Mutating a nanobody against a phage head-tail adapter protein

The target is a phage head-tail adapter protein from Alphaproteobacteria, a type of protein that helps join a phage's capsid to its tail. The site is a set of strands and neighboring loops, where hydrophobic side chains sit among charged ones and stretches of backbone are open to hydrogen bonding.

The target sequence is: MPGKSLIERIRFERPVSASDGQGGRKDGWETVITCRAQYTRLRGSEMVLADRLEGIQATVIRVRSAAQTRAVTTDWRIVDDRTGETFNIRSSIETDDRIYIDFAAESGVAT

The starting binder is a nanobody of 123 residues: EVQLVESGGGLVQPGRSLTLSCAASGFTFSSSVLGWYRQAPGKQRELVAAIVNDLTLYADSVKGRFTISRDNAKNSIYLQMNSLRPEDTALYYCAKAKDLAAVNSASGRYNYWGQGTQVTVSS

Every structure and outcome here is a computed prediction, with no experiment to confirm it. Residues are numbered sequentially along each chain, without an antibody numbering scheme.

In the starting model, the nanobody's CDR1 and CDR2 loops meet at target I93, and CDR2 also reaches target M47, L49, S91 and S92. CDR3 covers target L42, V60, D102 and A104 and forms salt bridges with target R62 and D96. Each candidate is made from the best design so far and compared with it.

What does A101V do in CDR3? The binder's A101 uses its backbone to hydrogen bond with target D102. Predicted affinity is higher with valine, and the mutation is carried forward. V101 rests against target T40 and V60. Nearby, binder L100 gains contact with target I93, and binder K98 forms a backbone hydrogen bond with target D96. The likely reason is that a compact, branched side chain covers surface that alanine's methyl group cannot reach.

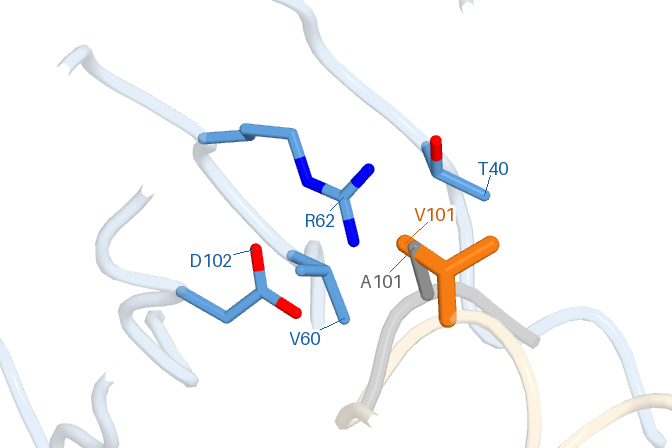
A101V is shown with target T40, V60, R62 and D102, with the old side chain in gray, the new one in orange and target residues in blue. Each close-up shows one of several predicted models, with close polar atoms joined by dashes; the text follows the consensus of the predictions, so the two can differ.

How does S31Y fare in CDR1? The binder's S31 only grazes target I93. This candidate scores about level with the best design so far, so serine stays. Tyrosine makes the same glancing contact, which suggests that its ring finds little to lie against.

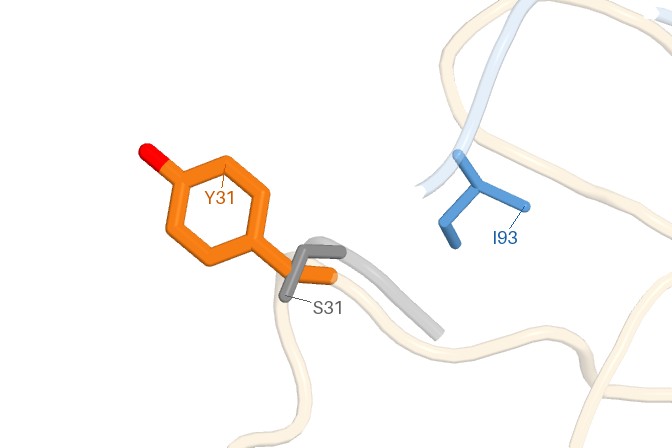
S31Y is shown beside target I93.

What happens when N53Q, D99A and V101Q come together? In CDR2, binder N53 hydrogen bonds to target S91 and the backbone of S92. In CDR3, D99 forms a salt bridge with target R62, touches T95 and lies near D102, while binder V101 contacts target T40 and V60. Predicted affinity is essentially unchanged, and none of the mutations is kept.

The binder shifts its position on the target. Its Q53 retains the old hydrogen bonds and reaches target I93, A104 and the backbone of D102. Binder Q101 hydrogen bonds to target T40, but A99 has no lasting partner, and binder V33 and V52 lose target I93. Gains and losses may be cancelling.

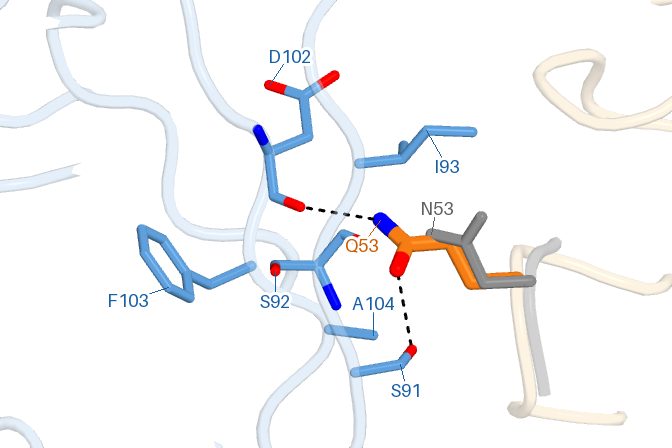
N53Q is shown with target S91, S92, I93, D102, F103 and A104, with the old binder laid onto the new pose.

What about T56P in CDR2? The binder's T56 has no consistent contact with the target. The candidate scores above the best design so far and takes its place. P56 lies against target A50 and makes a backbone hydrogen bond with it, while the backbone of binder V52 gains one to target S91. Proline has no amide hydrogen to donate, but its carbonyl can accept a bond, and its ring may hold the loop in a suitable shape.

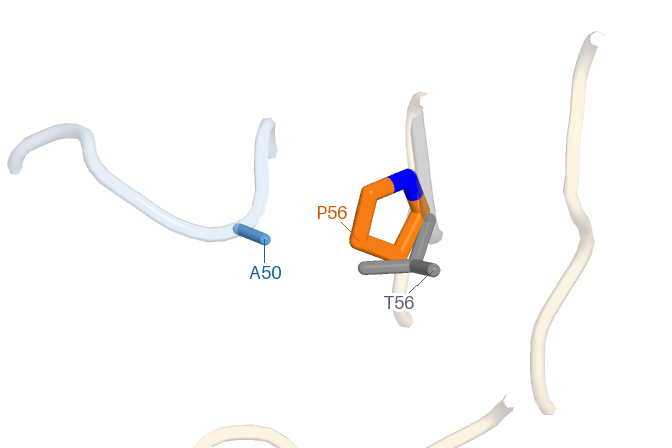
T56P is shown beside target A50.

How does S31Y behave with P56 in place? Binder S31 still only brushes target I93. Again, predicted affinity hardly moves, and the mutation is left behind. The tyrosine remains at the fringe of target I93, and binder V52 loses its contact with that residue at no evident cost.

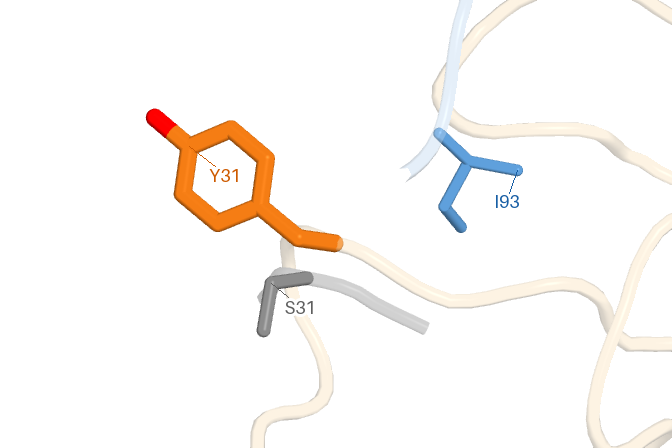
S31Y is shown in close-up with target I93.

What follows from D99S in CDR3? The binder's D99 pairs with the positive target R62 and touches T95, but it also sits close to the negative target D102. Predicted affinity is higher, and serine joins V101 and P56 in the design.

S99 hydrogen bonds to target R62 and still touches T95, and binder V101 gains a backbone hydrogen bond to target D102. Serine probably keeps a useful link to the arginine while removing repulsion from the aspartate. A salt bridge has to be judged together with the other charges around it.

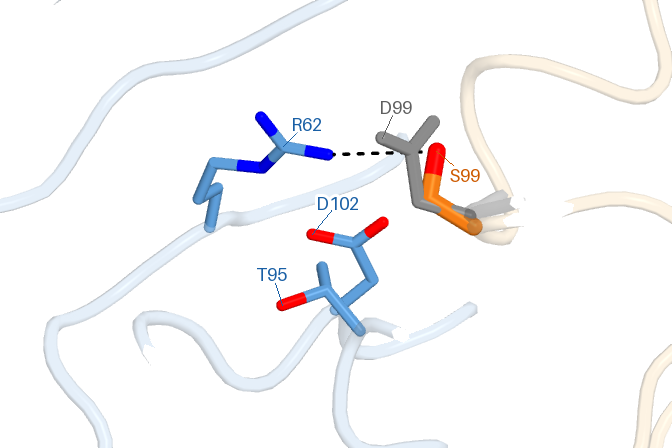
D99S is shown with target R62, T95 and D102.

Does S107D, further along CDR3, make a difference? Binder S107 has no regular partner on the target. The candidate scores about the same as the best design so far and is not adopted. Aspartate finds no partner either, so the added charge probably faces solvent.

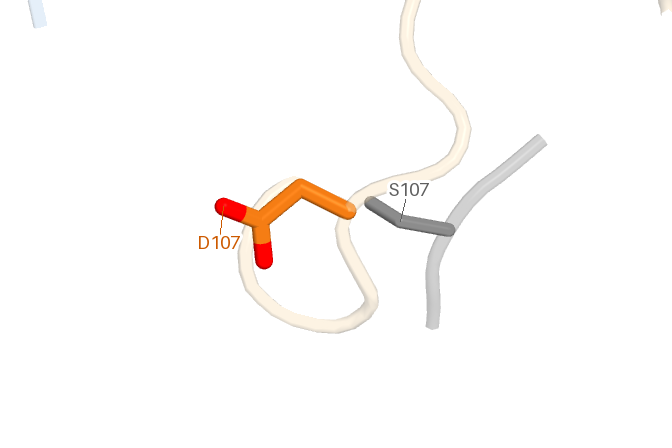
S107D is shown with no target residue close enough to be drawn.

What is the effect of V101E? The binder's valine now nestles against target T40, V60 and R62, with its backbone bonded to D102. Predicted affinity is far lower, and valine stays. The mutant cannot be placed on the target with confidence, so its contacts are unknown. Although target R62 is nearby, a plausible explanation is that a charged carboxylate is costly to bury beside target V60 and the negative D102.

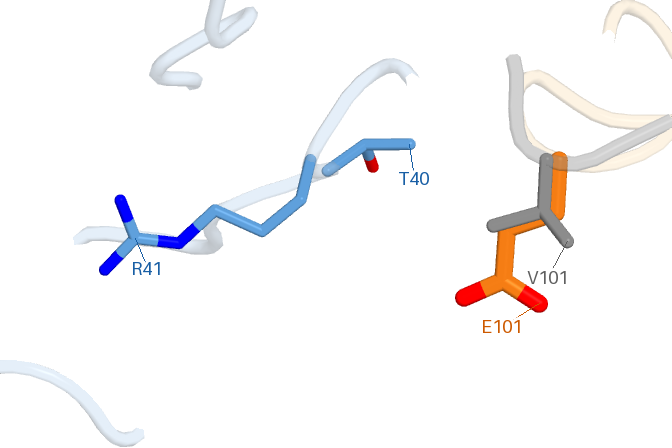
V101E is shown with target T40 and R41, with the old binder laid onto the new pose.

How does CDR2 respond to L55Q? Binder L55 sits against target L49, R90 and S91. This candidate scores far below the best design so far and is dropped. No reliable arrangement of the complex emerges. Glutamine is close to leucine in size, so the loss may come from putting a polar amide where a hydrophobic group meets the target.

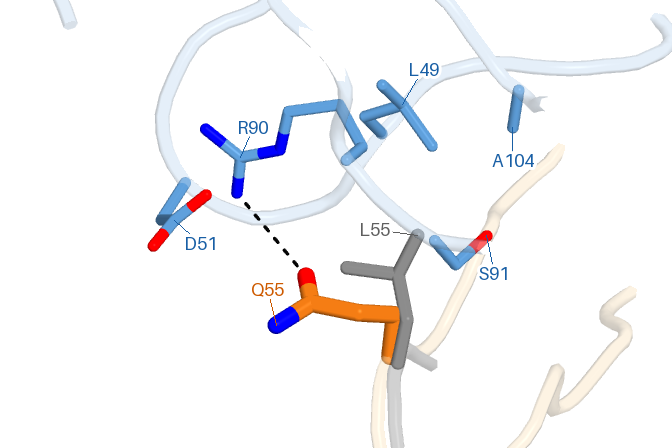
L55Q is shown with target L49, D51, R90, S91 and A104.

What does L55T do at the same position? It replaces the same leucine, with its contacts to target L49, R90 and S91. Predicted affinity is far lower, and leucine is retained. The binder's placement is again uncertain. Threonine is both shorter and more polar, and together with glutamine it suggests that this spot needs leucine's nonpolar bulk.

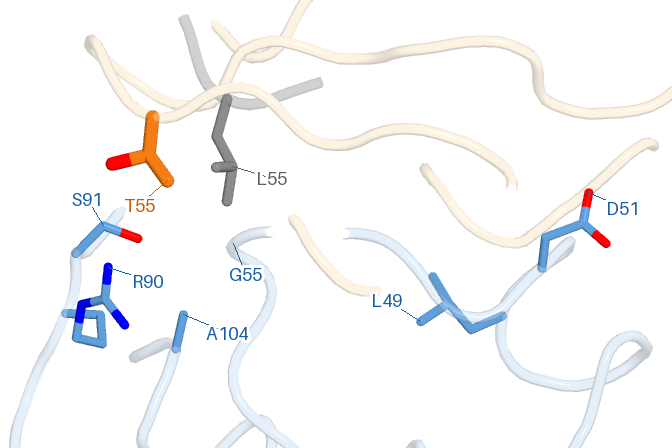
L55T is shown with target L49, D51, G55, R90, S91 and A104.

What comes of combining S31G, S32K and N53D? The CDR1 serines lightly touch target I93, and binder N53 hydrogen bonds to target S91 and the backbone of S92. The combination scores far below the best design so far and is discarded.

Binder G31 and K32 remain peripheral, with the lysine just reaching target D96. Binder D53 keeps the bond to target S91 but loses the one to S92, and binder V52 loses its backbone bond to target S91. Aspartate lacks asparagine's side-chain hydrogen bond donor, which could explain the drop, though the mutations are not tested separately.

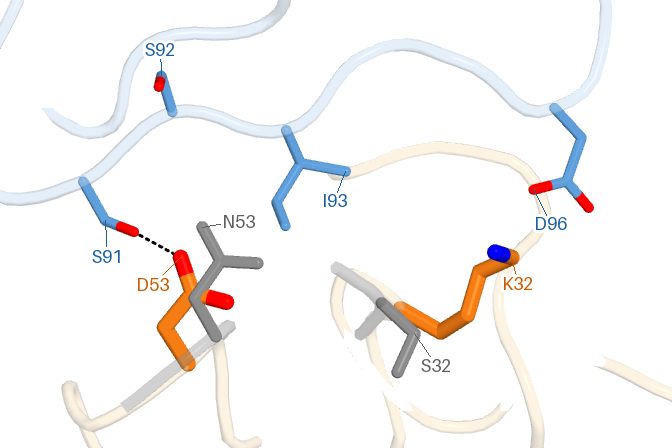
N53D and S32K are shown with target S91, S92, I93 and D96.

What do A97F, K98P and S107D do together in CDR3? Binder A97 skims target D96, binder K98 lies against that aspartate and shares a backbone hydrogen bond with it, and binder S107 has no lasting contact. Predicted affinity is higher, and all three mutations are carried forward.

The contacts do not explain the gain. The new residues touch the target much as the old ones do, and binder V52 even loses its backbone bond to target S91. Since S107D alone makes no difference in an earlier candidate, F97 or P98 may be shaping the loop, but neither can be given the credit.

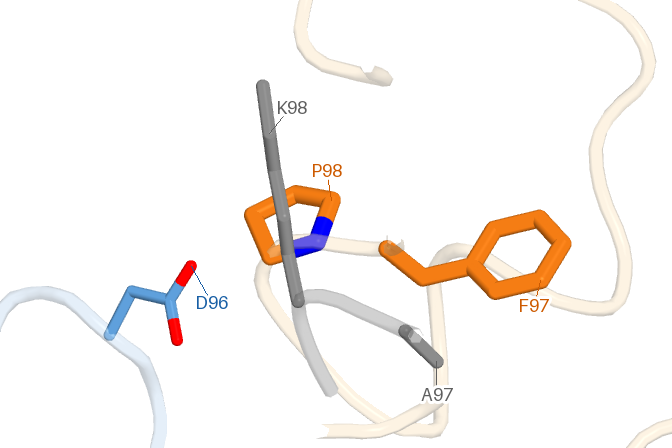
K98P and A97F are shown beside target D96.

How does a candidate with N53P, Y58A and F97Y compare? Binder N53 bonds to target S91 and S92. Binder Y58, also in CDR2, pairs its backbone with target E46 and leans on V48, while binder F97 grazes target D96. Predicted affinity is far lower, and the set is rejected.

P53 touches target I93 but makes none of asparagine's hydrogen bonds. A58 has only a faint contact with target E46, Y97 still grazes target D96, and binder L55 loses target S91. The losses cluster in CDR2, making it the likely source of the drop without singling out a mutation.

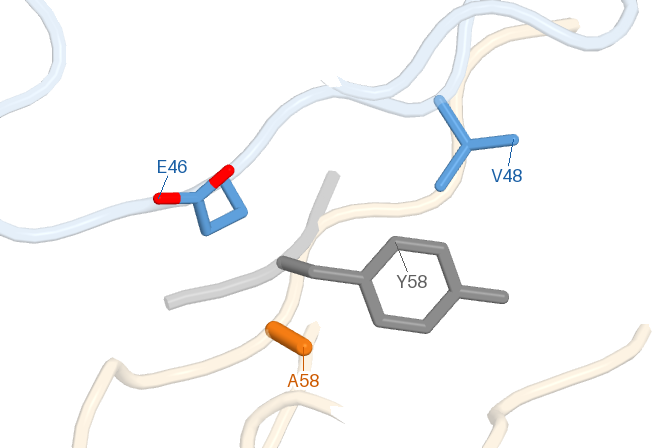
Y58A is shown with target E46 and V48.

Does R109K in CDR3 change anything? The binder's R109 makes no sustained contact with the target. The candidate scores on a par with the best design so far, and arginine remains. Lysine keeps the positive charge and is just as uninvolved, which probably accounts for the result.

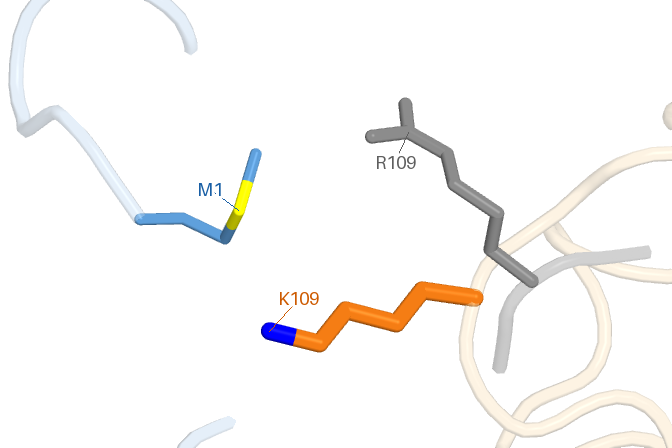
R109K is shown with target M1.

What about N104V, also in CDR3? Binder N104 now sits at the edge of target L42 and R43. Predicted affinity is about the same, so the mutation is not kept. Valine settles against target T40, L42 and V60. Elsewhere the binder gains contacts with target L49 and A50, while its L57 loses target M47. The new contacts do not explain the flat outcome, and they show that a fuller-looking interface need not score higher.

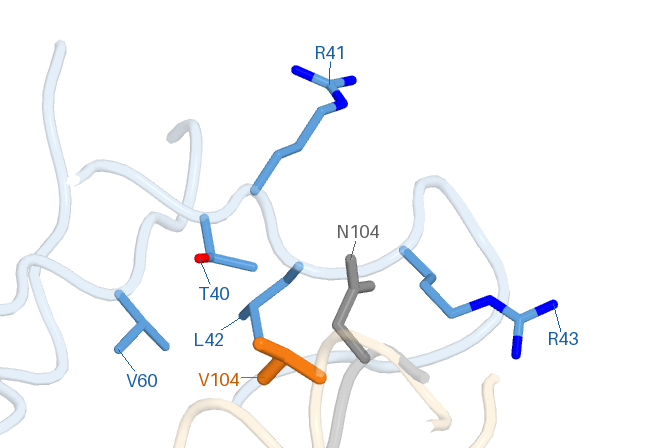
N104V is shown with target T40, R41, L42, R43 and V60.

What happens with P98N? The binder's proline rests on target D96, and their backbones share a hydrogen bond. This candidate scores below the best design so far, so proline stays. Asparagine preserves these interactions, leaving the contacts with no explanation to offer. Proline's restricted backbone may help hold CDR3 in its bound shape.

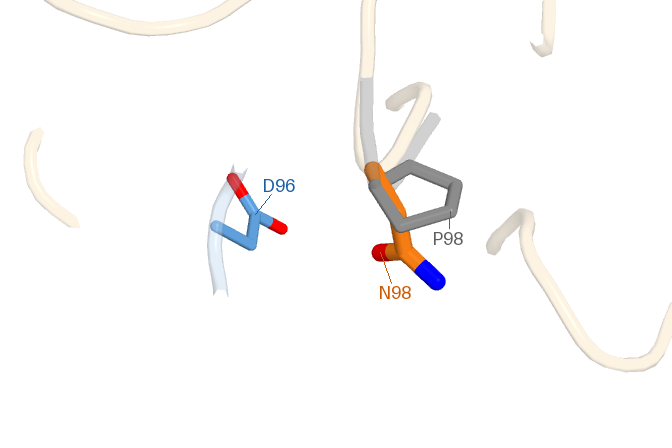
P98N is shown beside target D96.

How does the neighboring mutation F97R fare? Binder F97 has only marginal contact with target D96. Predicted affinity is far lower, and phenylalanine is kept. The modelled complex is too uncertain to interpret. Such a large effect from a residue so little involved with the target suggests a role within the nanobody, perhaps supporting the base of CDR3 in a way that a long, charged side chain disrupts.

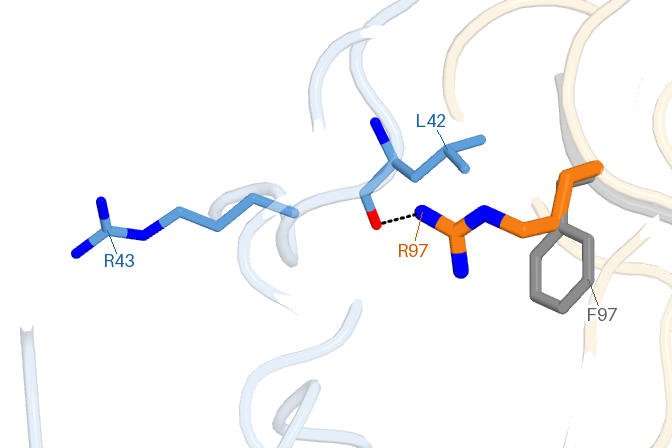
F97R is shown with target L42 and R43, with the old binder laid onto the new pose.

What does S31R do back in CDR1? The binder's serine is still just within reach of target I93. The candidate scores about even with the best design so far and is set aside. Arginine only brushes target S92 and I93. As with tyrosine, the position seems too peripheral for a larger side chain to matter.

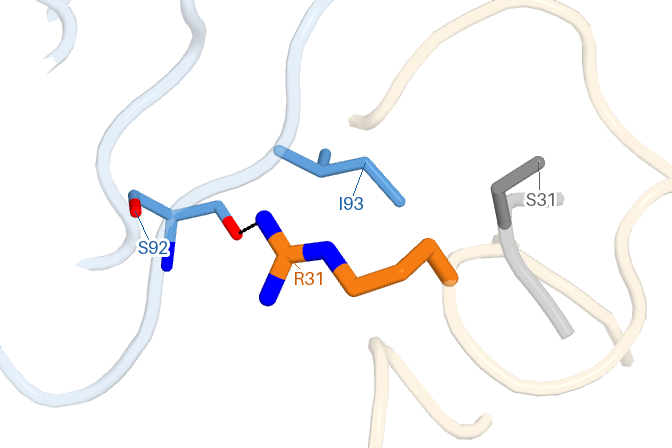
S31R is shown with target S92 and I93.

What is the result of V101F? Binder V101 contacts target T40, V60 and R62 and bonds through its backbone to D102. Predicted affinity is lower, and valine remains. Phenylalanine keeps those interactions and also presses against target Q38 and D102. Other contacts rearrange, with binder V103 gaining target L42 and binder V52 losing target I93. The ring may be too bulky to fit without disturbing its surroundings, although the contacts alone do not settle this.

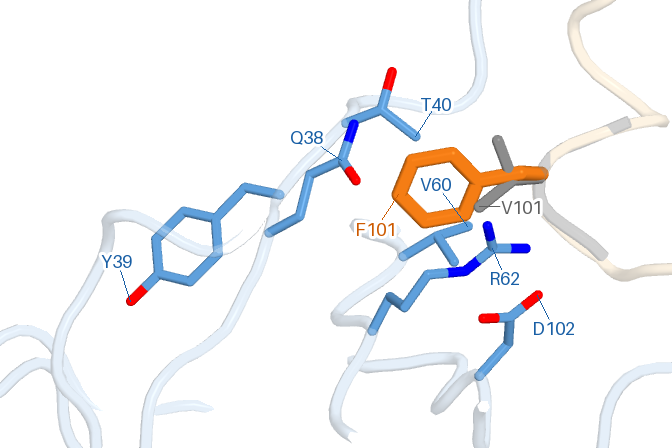
V101F is shown with target Q38, Y39, T40, V60, R62 and D102.

The best design overall carries T56P, A97F, K98P, D99S, A101V and S107D. Its predicted affinity is far higher than that of the starting nanobody, and its interface is modelled with confidence.

Its sequence is: EVQLVESGGGLVQPGRSLTLSCAASGFTFSSSVLGWYRQAPGKQRELVAAIVNDLPLYADSVKGRFTISRDNAKNSIYLQMNSLRPEDTALYYCAKFPSLVAVNSADGRYNYWGQGTQVTVSS

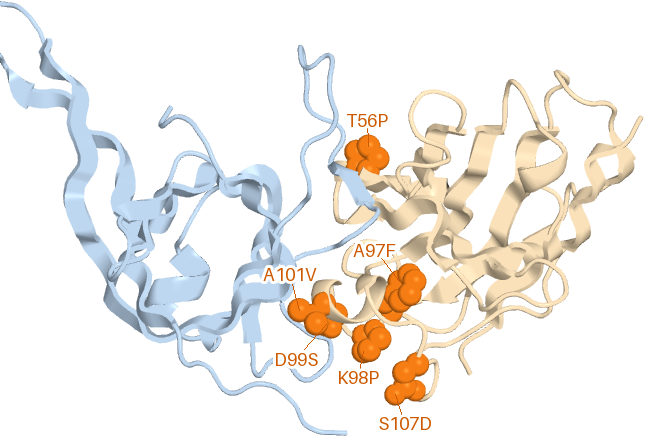
The whole final complex is shown with the target in pale blue, the binder in pale orange and the side chains that differ from the start as orange spheres.

Against this target, the predictions favor an interface carried by CDR2 and CDR3, combining backbone hydrogen bonds with well-fitted hydrophobic side chains. In the final model, the backbones of binder P56, Y58 and framework D60 pair with target V48, E46 and G44, respectively. Leucine is favored at binder position 55, where it now meets target M47, R90 and S91. Binder V33 and V52 cover target I93, and an amide at binder position 53 appears to suit target S91 and S92, though that evidence comes from combined mutations.

In CDR3, binder K96 forms a salt bridge with target D96, and binder L100 covers target V60, D102 and A104. The predictions favor a small, neutral hydrogen bonding residue at binder position 99, near target R62 and D102, and a compact hydrophobic one at 101, against target T40 and V60. They also favor keeping binder F97 and P98, possibly for loop shape.

The changes to avoid in the binder, according to the predictions, are polar replacements at 55, arginine at 97, negative charge at 99 or 101, and a bulky ring at 101. Combinations that strip hydrogen bonds from CDR2 also score poorly. The single mutations tried at binder positions 31, 104, 107 and 109 leave predicted affinity about where it is.